User: The target is a DUF4286 domain-containing protein from Flavobacteriales.

Target sequence: MAYTSQKHLCPTLVLTSSIDMQIYNITFIVELNIEKDWATHVDKELLPEIAKNVQQIDLLRVEFVDGVEQIKGTTFSMQFYCAEPEHLRWVNEIGHQLVLQKLYRAFPQDWVAFASRLEFLKSYA

Starting antibody Fv, numbered sequentially along the heavy (H:) and light (L:) chains: VH: EVQLVQSGAEVKKPGESLKISCRGSGYNFLFYYIGWVRQMPGKGLEWMGIINPANSDTRYSPSFQGQVTISADKSINTAYLQWSSLKASDTAMYYCARKSVGGGFSDGHGPYWGQGTLVTVSS VL: DIQMTQSPSSLSASVGDRVTITCRASQSVDIFLNWYQQKPGKTPKLLIYAADKLKSGVPSRFSGSGSGTDFTLTISSLQPEDFATYYCQQLGLNTPSSFGQGTKVEIK

The two are predicted to dock like this:
Amino acid sequence: MAYTSQKHLCPTLVLTSSIDMQIYNITFIVELNIEKDWATHVDKELLPEIAKNVQQIDLLRVEFVDGVEQIKGTTFSMQFYCAEPEHLRWVNEIGHQLVLQKLYRAFPQDWVAFASRLEFLKSYA
Amino acid sequence: EVQLVQSGAEVKKPGESLKISCRGSGYNFLFYYIGWVRQMPGKGLEWMGIINPANSDTRYSPSFQGQVTISADKSINTAYLQWSSLKASDTAMYYCARKSVGGGFSDGHGPYWGQGTLVTVSS
Amino acid sequence: DIQMTQSPSSLSASVGDRVTITCRASQSVDIFLNWYQQKPGKTPKLLIYAADKLKSGVPSRFSGSGSGTDFTLTISSLQPEDFATYYCQQLGLNTPSSFGQGTKVEIK
């Protein structure tokens, strides 16, 4: 489904094509025994180094409203905001693998990760 | 407990199609990649490819690109390996394995492997 | 793609011997290397992860070393149950892995 336009982003609404922003999401599930050290490492050492390569990176802790899954740790969402095609290309070709390599080196066990892309479909108000 | 249960042994003729399965249980299927490994009689282990079952993103090892199709049905926690036209050289044991990008959780002995599916292709 | 080359392809040894198996990668894999043991008719069993870390429940006579391109698995005193085929595996993380061709350890 094609994304409909939004013209301006900040206080003046941007009236240009809105299909230029993509979000590359990596979901991490991190066991409780390393969660604190893992989150600190991501915040202090990993993300500041690589944020320059994309528009923005958000690190979110996911709290499930309904306990519908057996989750053996804390779920984090690392979202790479890709405003340009070059941003998404960098994440696909370099950034995703780099994040995994650095985290595996620091924490070779007790976490898992999987990625998804978020396509902006439409905004409602 | 984490289990990967594969479909049963197959005896096929060259040119026939085949789809074998690997069903995961005891964990959240969408949180791990599933990989397929070939072991030809008397030979070593060969990674064929992996799939992210959450979005069906699939990566093949170069020698298997175009030779097989890896797929998943996340509604039944199952991954598949498929040939459109079998060759005698496809005779082998095929394993599925749960692949973690972070080493996996400490509560289980990983990586977890399916029991294997023996595929025999002969005229 | 990353090729993993094991040496030797096979060896004969007696109970109590020290056994050394090497694995070389065609390009650096950092510490992202596992060692597996496989007995006939069985699925592979993980022994060593992250190049040198012993998997829980694996006897301490097994050890791993190396980083980058050159890795070693050592069995300090071979036991009867250690006669098997051993594989190194580079971790592809979010891409396919690759295995070495295997080293068969046989009774002398």
């Amino acid at each position: 489904m094609a994304y409909t336009s939004q013209k301006h982003l900040c206080p003046t609404l941007v009236l240009t094509s809105s299909i230029d922003m993509q979000i590359y999401n990596i979901t991490f599930i991190v066991e409780l025994n390393i969660e604190k050290d893992w989150a600190t490492h991501v915040d202090k050492e990993l993300l500041p180094e690589i944020a320059k390569n994309v528009q923005q990176i958000d690190l979110l802790r996911v709290e499930f409203v309904d306990g519908v899954e057996q989750i053996k740790g804390t779920t984090f969402s690392m979202q790479f905001y890709c405003a340009e095609p070059e941003h998404l290309r960098w994440v696909n070709e370099i950034g995703h693998q780099l994040v995994l390599q650095k985290l595996y080196r620091a924490f070779p066990q007790d976490w898992v990760a999987f990625a998804s892309r978020l396509e902006f479909l439409k905004s409602y108000a | 407990e984490v289990q990967l249960v594969q479909s049963g042994a197959e005896v096929k003729k060259p040119g026939e199609s085949l789809k074998i399965s690997c069903r995961g249980s005891g964990y959240n299927f969408l949180f791990y990649y599933i990989g397929w490994v070939r072991q030809m009689p008397g030979k070593g282990l060969e990674w064929m490819g992996i799939i992210n079952p959450a979005n069906s993103d699939t990566r093949y090892s170069p020698s298997f690109q175009g030779q097989v199709t890896i797929s998943a049905d996340k509604s039944i926690n199952t991954a598949y390996l498929q040939w459109s036209s079998l060759k005698a050289s496809d005779t082998a044991m095929y394993y599925c394995a749960r692949k973690s990008v972070g080493g996996g959780f400490s509560d289980g002995h990983g990586p977890y492997w399916g029991q294997g599916t023996l595929v025999t292709v002969s005229s | 793609d990353i090729q993993m080359t094991q040496s030797p392809s096979s060896l004969s040894a007696s109970v109590g011997d020290r056994v050394t198996i090497t694995c070389r990668a065609s390009q650096s894999v950092d510490i992202f290397l596992n060692w597996y043991q496989q007995k006939p008719g069985k699925t592979p069993k993980l022994l060593i992860y992250a190049a040198d870390k012993l998997k829980s429940g694996v006897p301490s006579r097994f050890s791993g070393s190396g980083s980058g391109t050159d890795f070693t698995l050592t069995i300090s005193s071979l036991q009867p149950e250690d006669f098997a085929t051993y594989y190194c595996q580079q971790l592809g993380l979010n891409t396919p892995s690759s295995f070495g061709q295997g080293t068969k350890v046989e009774i002398k």

Expert: All structures here are models, and every statement about binding is a prediction computed from them, not a measurement.

User: What does H:Gly102His do? This CDR-H3 glycine only grazes the target's Tyr104, Trp111 and Val112.

Expert: It is predicted to diminish binding sharply. The variant has no reliable pose, so its contacts are unknown. An imidazole ring may be too bulky here, or the loop may need glycine's backbone freedom.

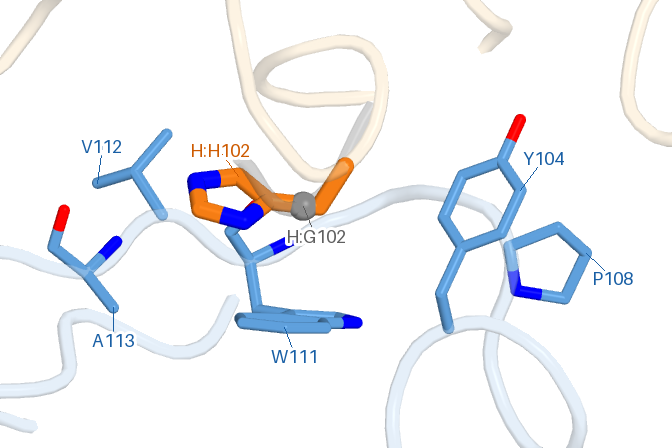
H:Gly102His near target Tyr104, Trp111 and Val112, with the old side chain gray, the new one orange and target residues blue. Only one of the repeated predictions is pictured each time, with dashes for its possible hydrogen bonds; the text counts only contacts that most of the models share.

User: And H:Gly104Ala, in the same loop? The glycine makes a backbone-to-backbone hydrogen bond with target Asp110.

Expert: Predicted affinity is about the same, so the starting design remains the running best. Alanine keeps the bond, which needs no side chain, and the methyl group apparently fits without adding anything.

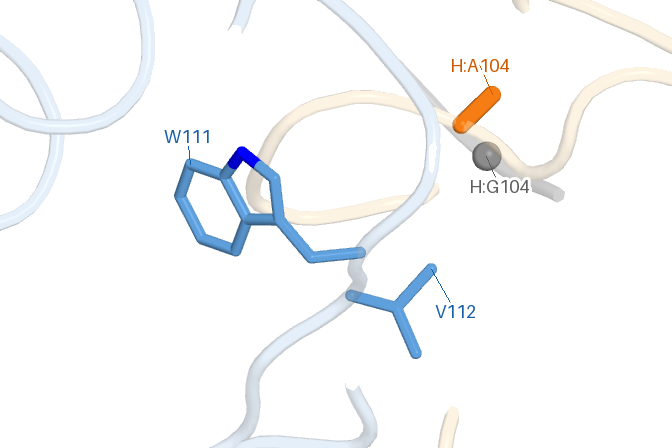
H:Gly104Ala beside target Trp111 and Val112.

User: In CDR-L1, L:Asp30 forms a salt bridge with target Arg105. What happens with L:Asp30Asn?

Expert: Predicted affinity is far lower, and no trustworthy pose emerges. Asparagine is nearly the same size but neutral, which suggests that the negative charge facing the arginine is what matters.

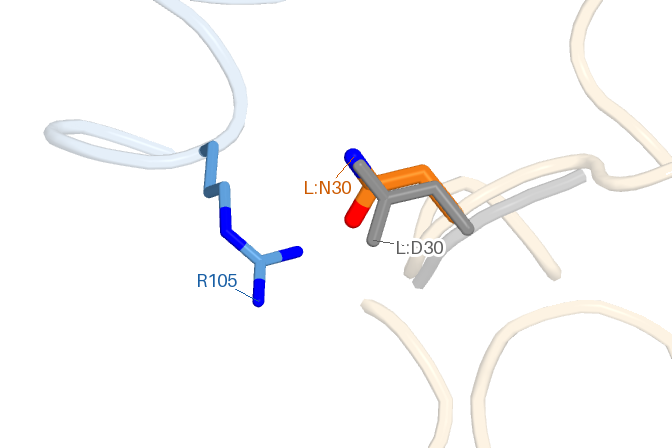
L:Asp30Asn with target Arg105, the variant overlaid on the earlier design's pose.

User: What about L:Asn94Gly in CDR-L3? The asparagine hydrogen-bonds to target His96 and rests against it and Leu100.

Expert: Predicted binding hardly moves, and the edit is not kept. Glycine merely brushes Leu100, but H:Tyr33 now meets target Phe114 and H:Val101 meets Trp111. Those gains may offset the loss.

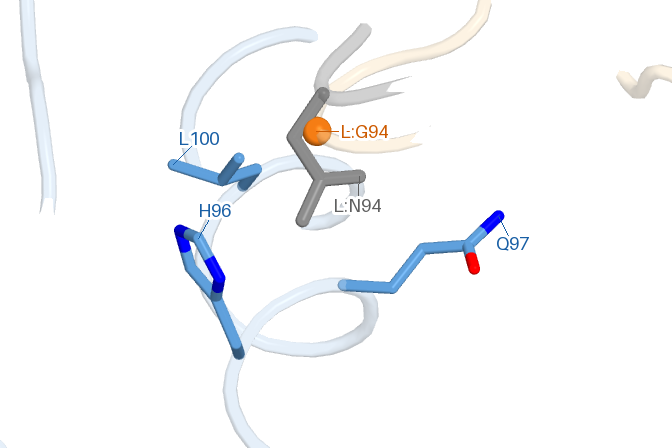
L:Asn94Gly with target His96, Gln97 and Leu100.

User: How does H:Gly102Ile fare, at the glycine that skims target Tyr104, Trp111 and Val112?

Expert: Predicted affinity is much lower, again without a dependable pose. A branched hydrocarbon does no better than a polar ring, so the likely problem is bulk or backbone shape. Neither replacement is kept.

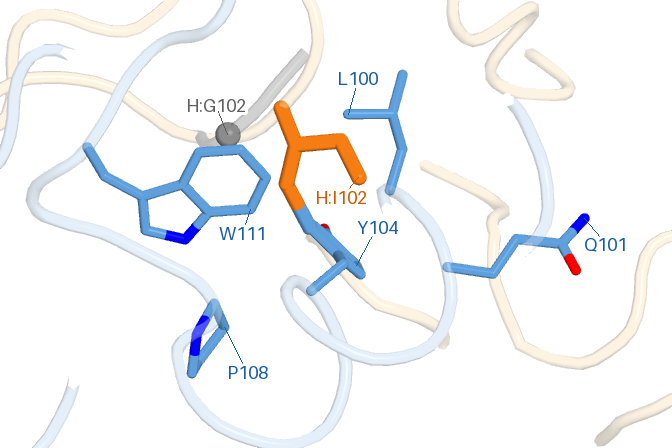
H:Gly102Ile among target Leu100, Gln101, Tyr104, Pro108 and Trp111.

User: L:Leu91, in CDR-L3, lies against target Tyr104. What does L:Leu91Val do?

Expert: It leaves predicted affinity essentially unchanged, and leucine stays. The shorter valine has no consistent target contact. Perhaps that costs little because L:Phe32, L:Ala50 and L:Leu93 also surround the tyrosine.

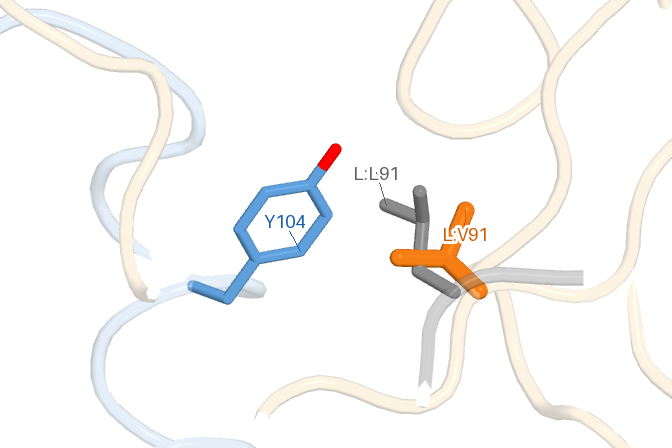
L:Leu91Val beside target Tyr104.

User: And H:Gly108Asp? This CDR-H3 glycine has no lasting contact with the target.

Expert: The edit is predicted to boost binding, and the variant becomes the running best. Aspartate makes no stable contact either, but H:Phe105 now presses against target Lys72. The effect is probably indirect, perhaps through a less flexible loop settling against the target.

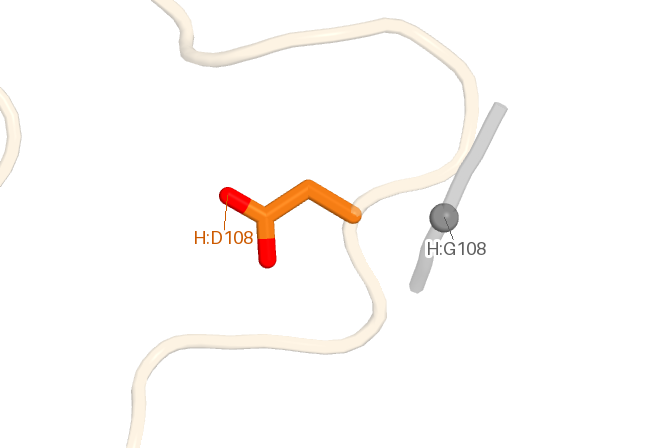
H:Gly108Asp, with no target residue near enough to be drawn.

User: In this running best, the neighboring H:Asp107 has a salt bridge to target Lys72. What about H:Asp107Glu?

Expert: Predicted affinity is similar, so aspartate stays. Glutamate preserves the bridge and also lies against the lysine. Either length of acidic side chain seems able to reach this flexible partner.

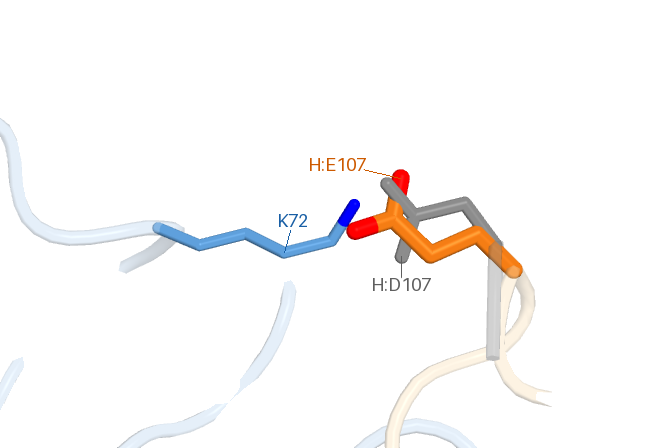
H:Asp107Glu with target Lys72.

User: What does H:Gly104Asn do? The glycine's backbone now hydrogen-bonds to the backbones of target Asp110 and Trp111.

Expert: Predicted affinity is higher, and this edit joins H:Gly108Asp in the running best. Both bonds persist with no new contact, so the contacts do not explain the gain. Asparagine adopts glycine-like turn conformations more readily than alanine and might steady the loop, though alanine was tried before H:Gly108Asp was present.

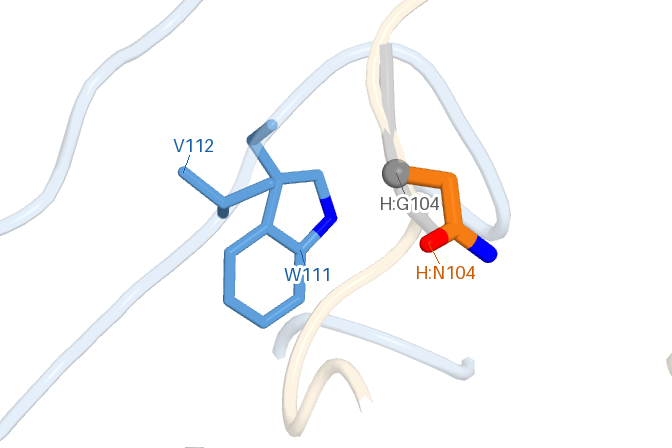
H:Gly104Asn beside target Trp111 and Val112.

User: What if H:Asp107Tyr replaces the acid paired with target Lys72?

Expert: That is predicted to diminish binding greatly. Tyrosine finds no regular partner on the target, and the antibody takes a different pose. Since glutamate is tolerated, the lost charge is a likely cause, though the ring's size could contribute.

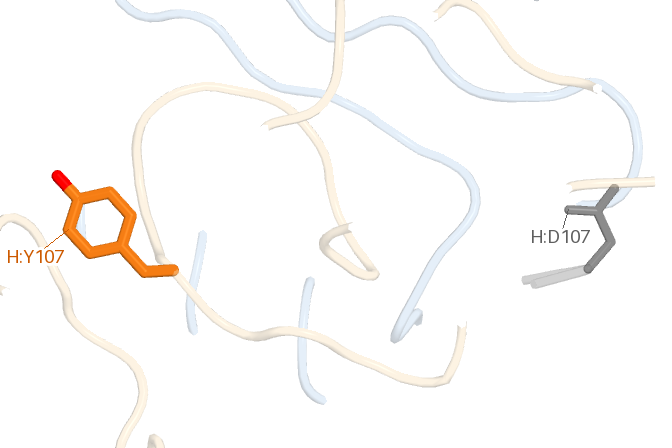
H:Asp107Tyr, with the previous binder overlaid on the new pose and no target residue close enough to show.

User: How about L:Leu91Phe, at the leucine touching target Tyr104?

Expert: The variant's predicted affinity is far lower. Phenylalanine still touches the tyrosine, so contacts alone do not account for this. With the smaller valine tolerated earlier, a rigid ring may crowd the space.

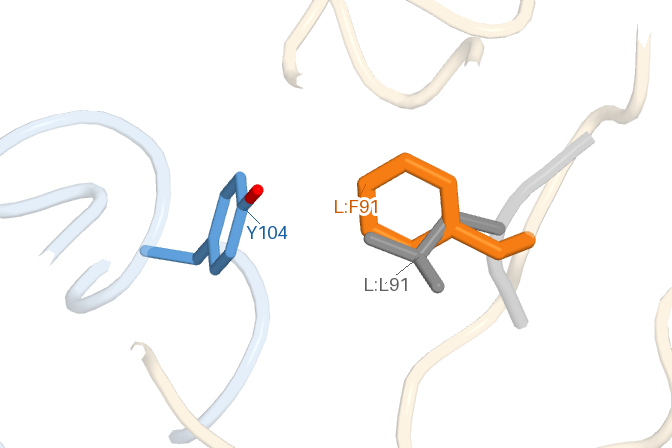
L:Leu91Phe beside target Tyr104.

User: H:Tyr33, in CDR-H1, makes only glancing contact with target His96. What happens with H:Tyr33Ser?

Expert: Predicted binding is much weaker. Serine makes no persistent target contact. H:Asn52 and H:Arg59 lose their hydrogen bonds to the backbones of target Ala115 and Asn92, respectively, and H:Val101 leaves Leu100. The ring probably supports the surrounding loops.

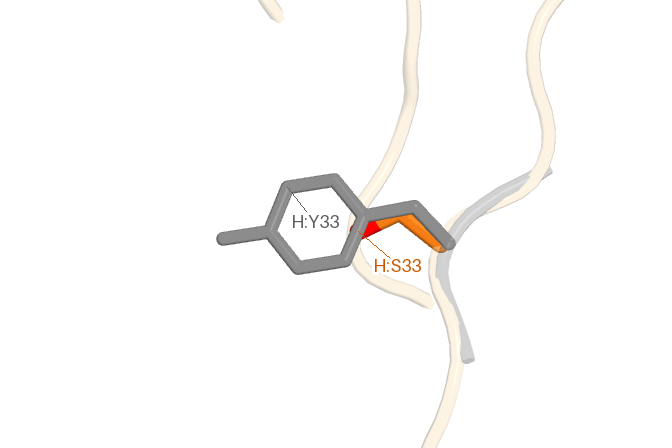
H:Tyr33Ser, with the previous binder overlaid on the new pose and no target residue within drawing range.

User: What does L:Asn94Gly do in the current running best? Here the asparagine hydrogen-bonds to target His96 and touches His96, Gln97 and Leu100.

Expert: This time predicted affinity is far lower. Glycine again only grazes Leu100, but no contacts appear elsewhere. The asparagine has more to lose and nothing seems to compensate, so an edit's effect can depend on the rest of the design.

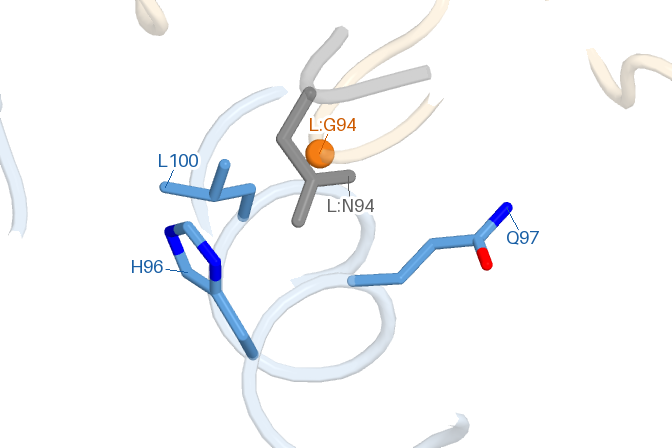
L:Asn94Gly with target His96, Gln97 and Leu100.

User: And H:Asp107Ala, at the salt bridge with target Lys72?

Expert: The model predicts a large drop in affinity. The pose shifts, alanine sits against target Tyr104, and H:Phe105 loses Lys72. Small and large neutral residues both fare poorly while glutamate holds up, which points to charge as the requirement.

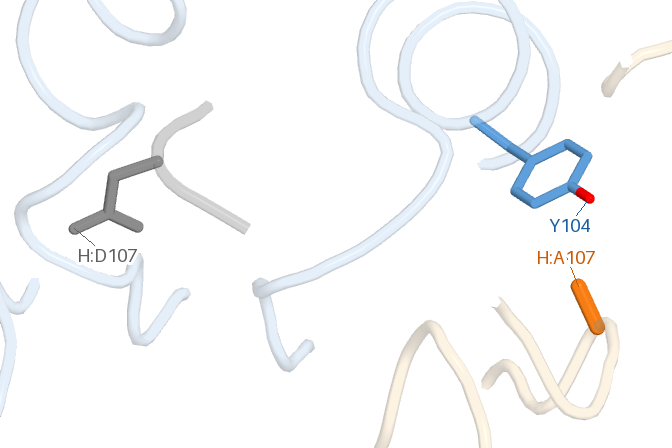
H:Asp107Ala with target Tyr104, the previous binder overlaid on the new pose.

User: H:Tyr32, in CDR-H1, rests on target Val112. What does H:Tyr32Ile do?

Expert: It is predicted to diminish binding markedly. Isoleucine holds no consistent target contact. H:Leu30 gains target Phe114 and H:Phe31 gains Val112 and Ala113, but H:Asn52 and H:Arg59 lose their hydrogen bonds to the target backbone. The loop seems to resettle without the ring, and the new packing apparently cannot repay those losses.

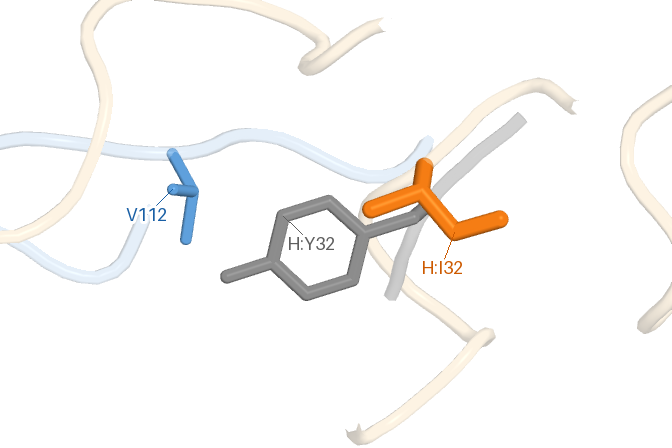
H:Tyr32Ile beside target Val112.

User: Which design is best overall?

Expert: The one carrying H:Gly108Asp + H:Gly104Asn. Its predicted affinity is far higher than the starting design's, and its interface is modelled with confidence.

Final sequence: VH: EVQLVQSGAEVKKPGESLKISCRGSGYNFLFYYIGWVRQMPGKGLEWMGIINPANSDTRYSPSFQGQVTISADKSINTAYLQWSSLKASDTAMYYCARKSVGGNFSDDHGPYWGQGTLVTVSS VL: DIQMTQSPSSLSASVGDRVTITCRASQSVDIFLNWYQQKPGKTPKLLIYAADKLKSGVPSRFSGSGSGTDFTLTISSLQPEDFATYYCQQLGLNTPSSFGQGTKVEIK

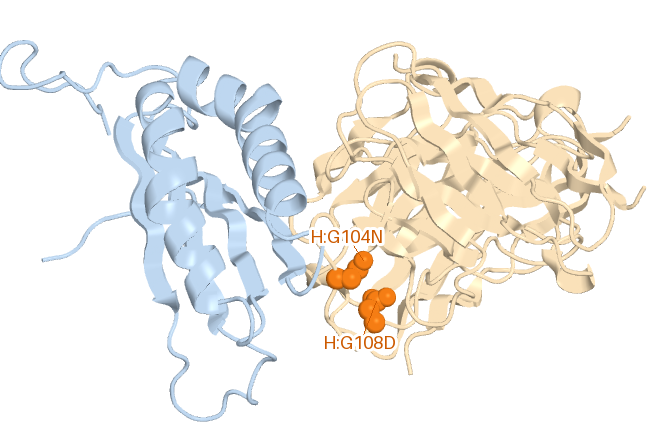
The final complex, with the target pale blue, the binder pale orange and the side chains that differ from the start as orange spheres.

User: What does this target want from a binder?

Expert: The predictions favor acidic side chains facing two target charges: L:Asp30 at Arg105, and aspartate or glutamate at H:107 for Lys72. Along the target's strands, they favor H:Tyr32 on Val112, with H:Tyr33 as likely support for the hydrogen bonds from H:Asn52 and H:Arg59. H:Phe31 and H:Phe105 also cover this surface, though neither was varied.

In CDR-H3, they favor glycine at H:102, asparagine at H:104 and aspartate at H:108, probably for a loop shape that presents its backbone to target Asp110 and Trp111. At the target's helix, they favor L:Asn94 against His96 and a modest aliphatic residue at L:91 near Tyr104.

They disfavor neutralizing either salt bridge, adding bulk at H:102 or L:91, removing the rings of H:Tyr32 or H:Tyr33, and stripping L:Asn94 of its side chain in the improved design.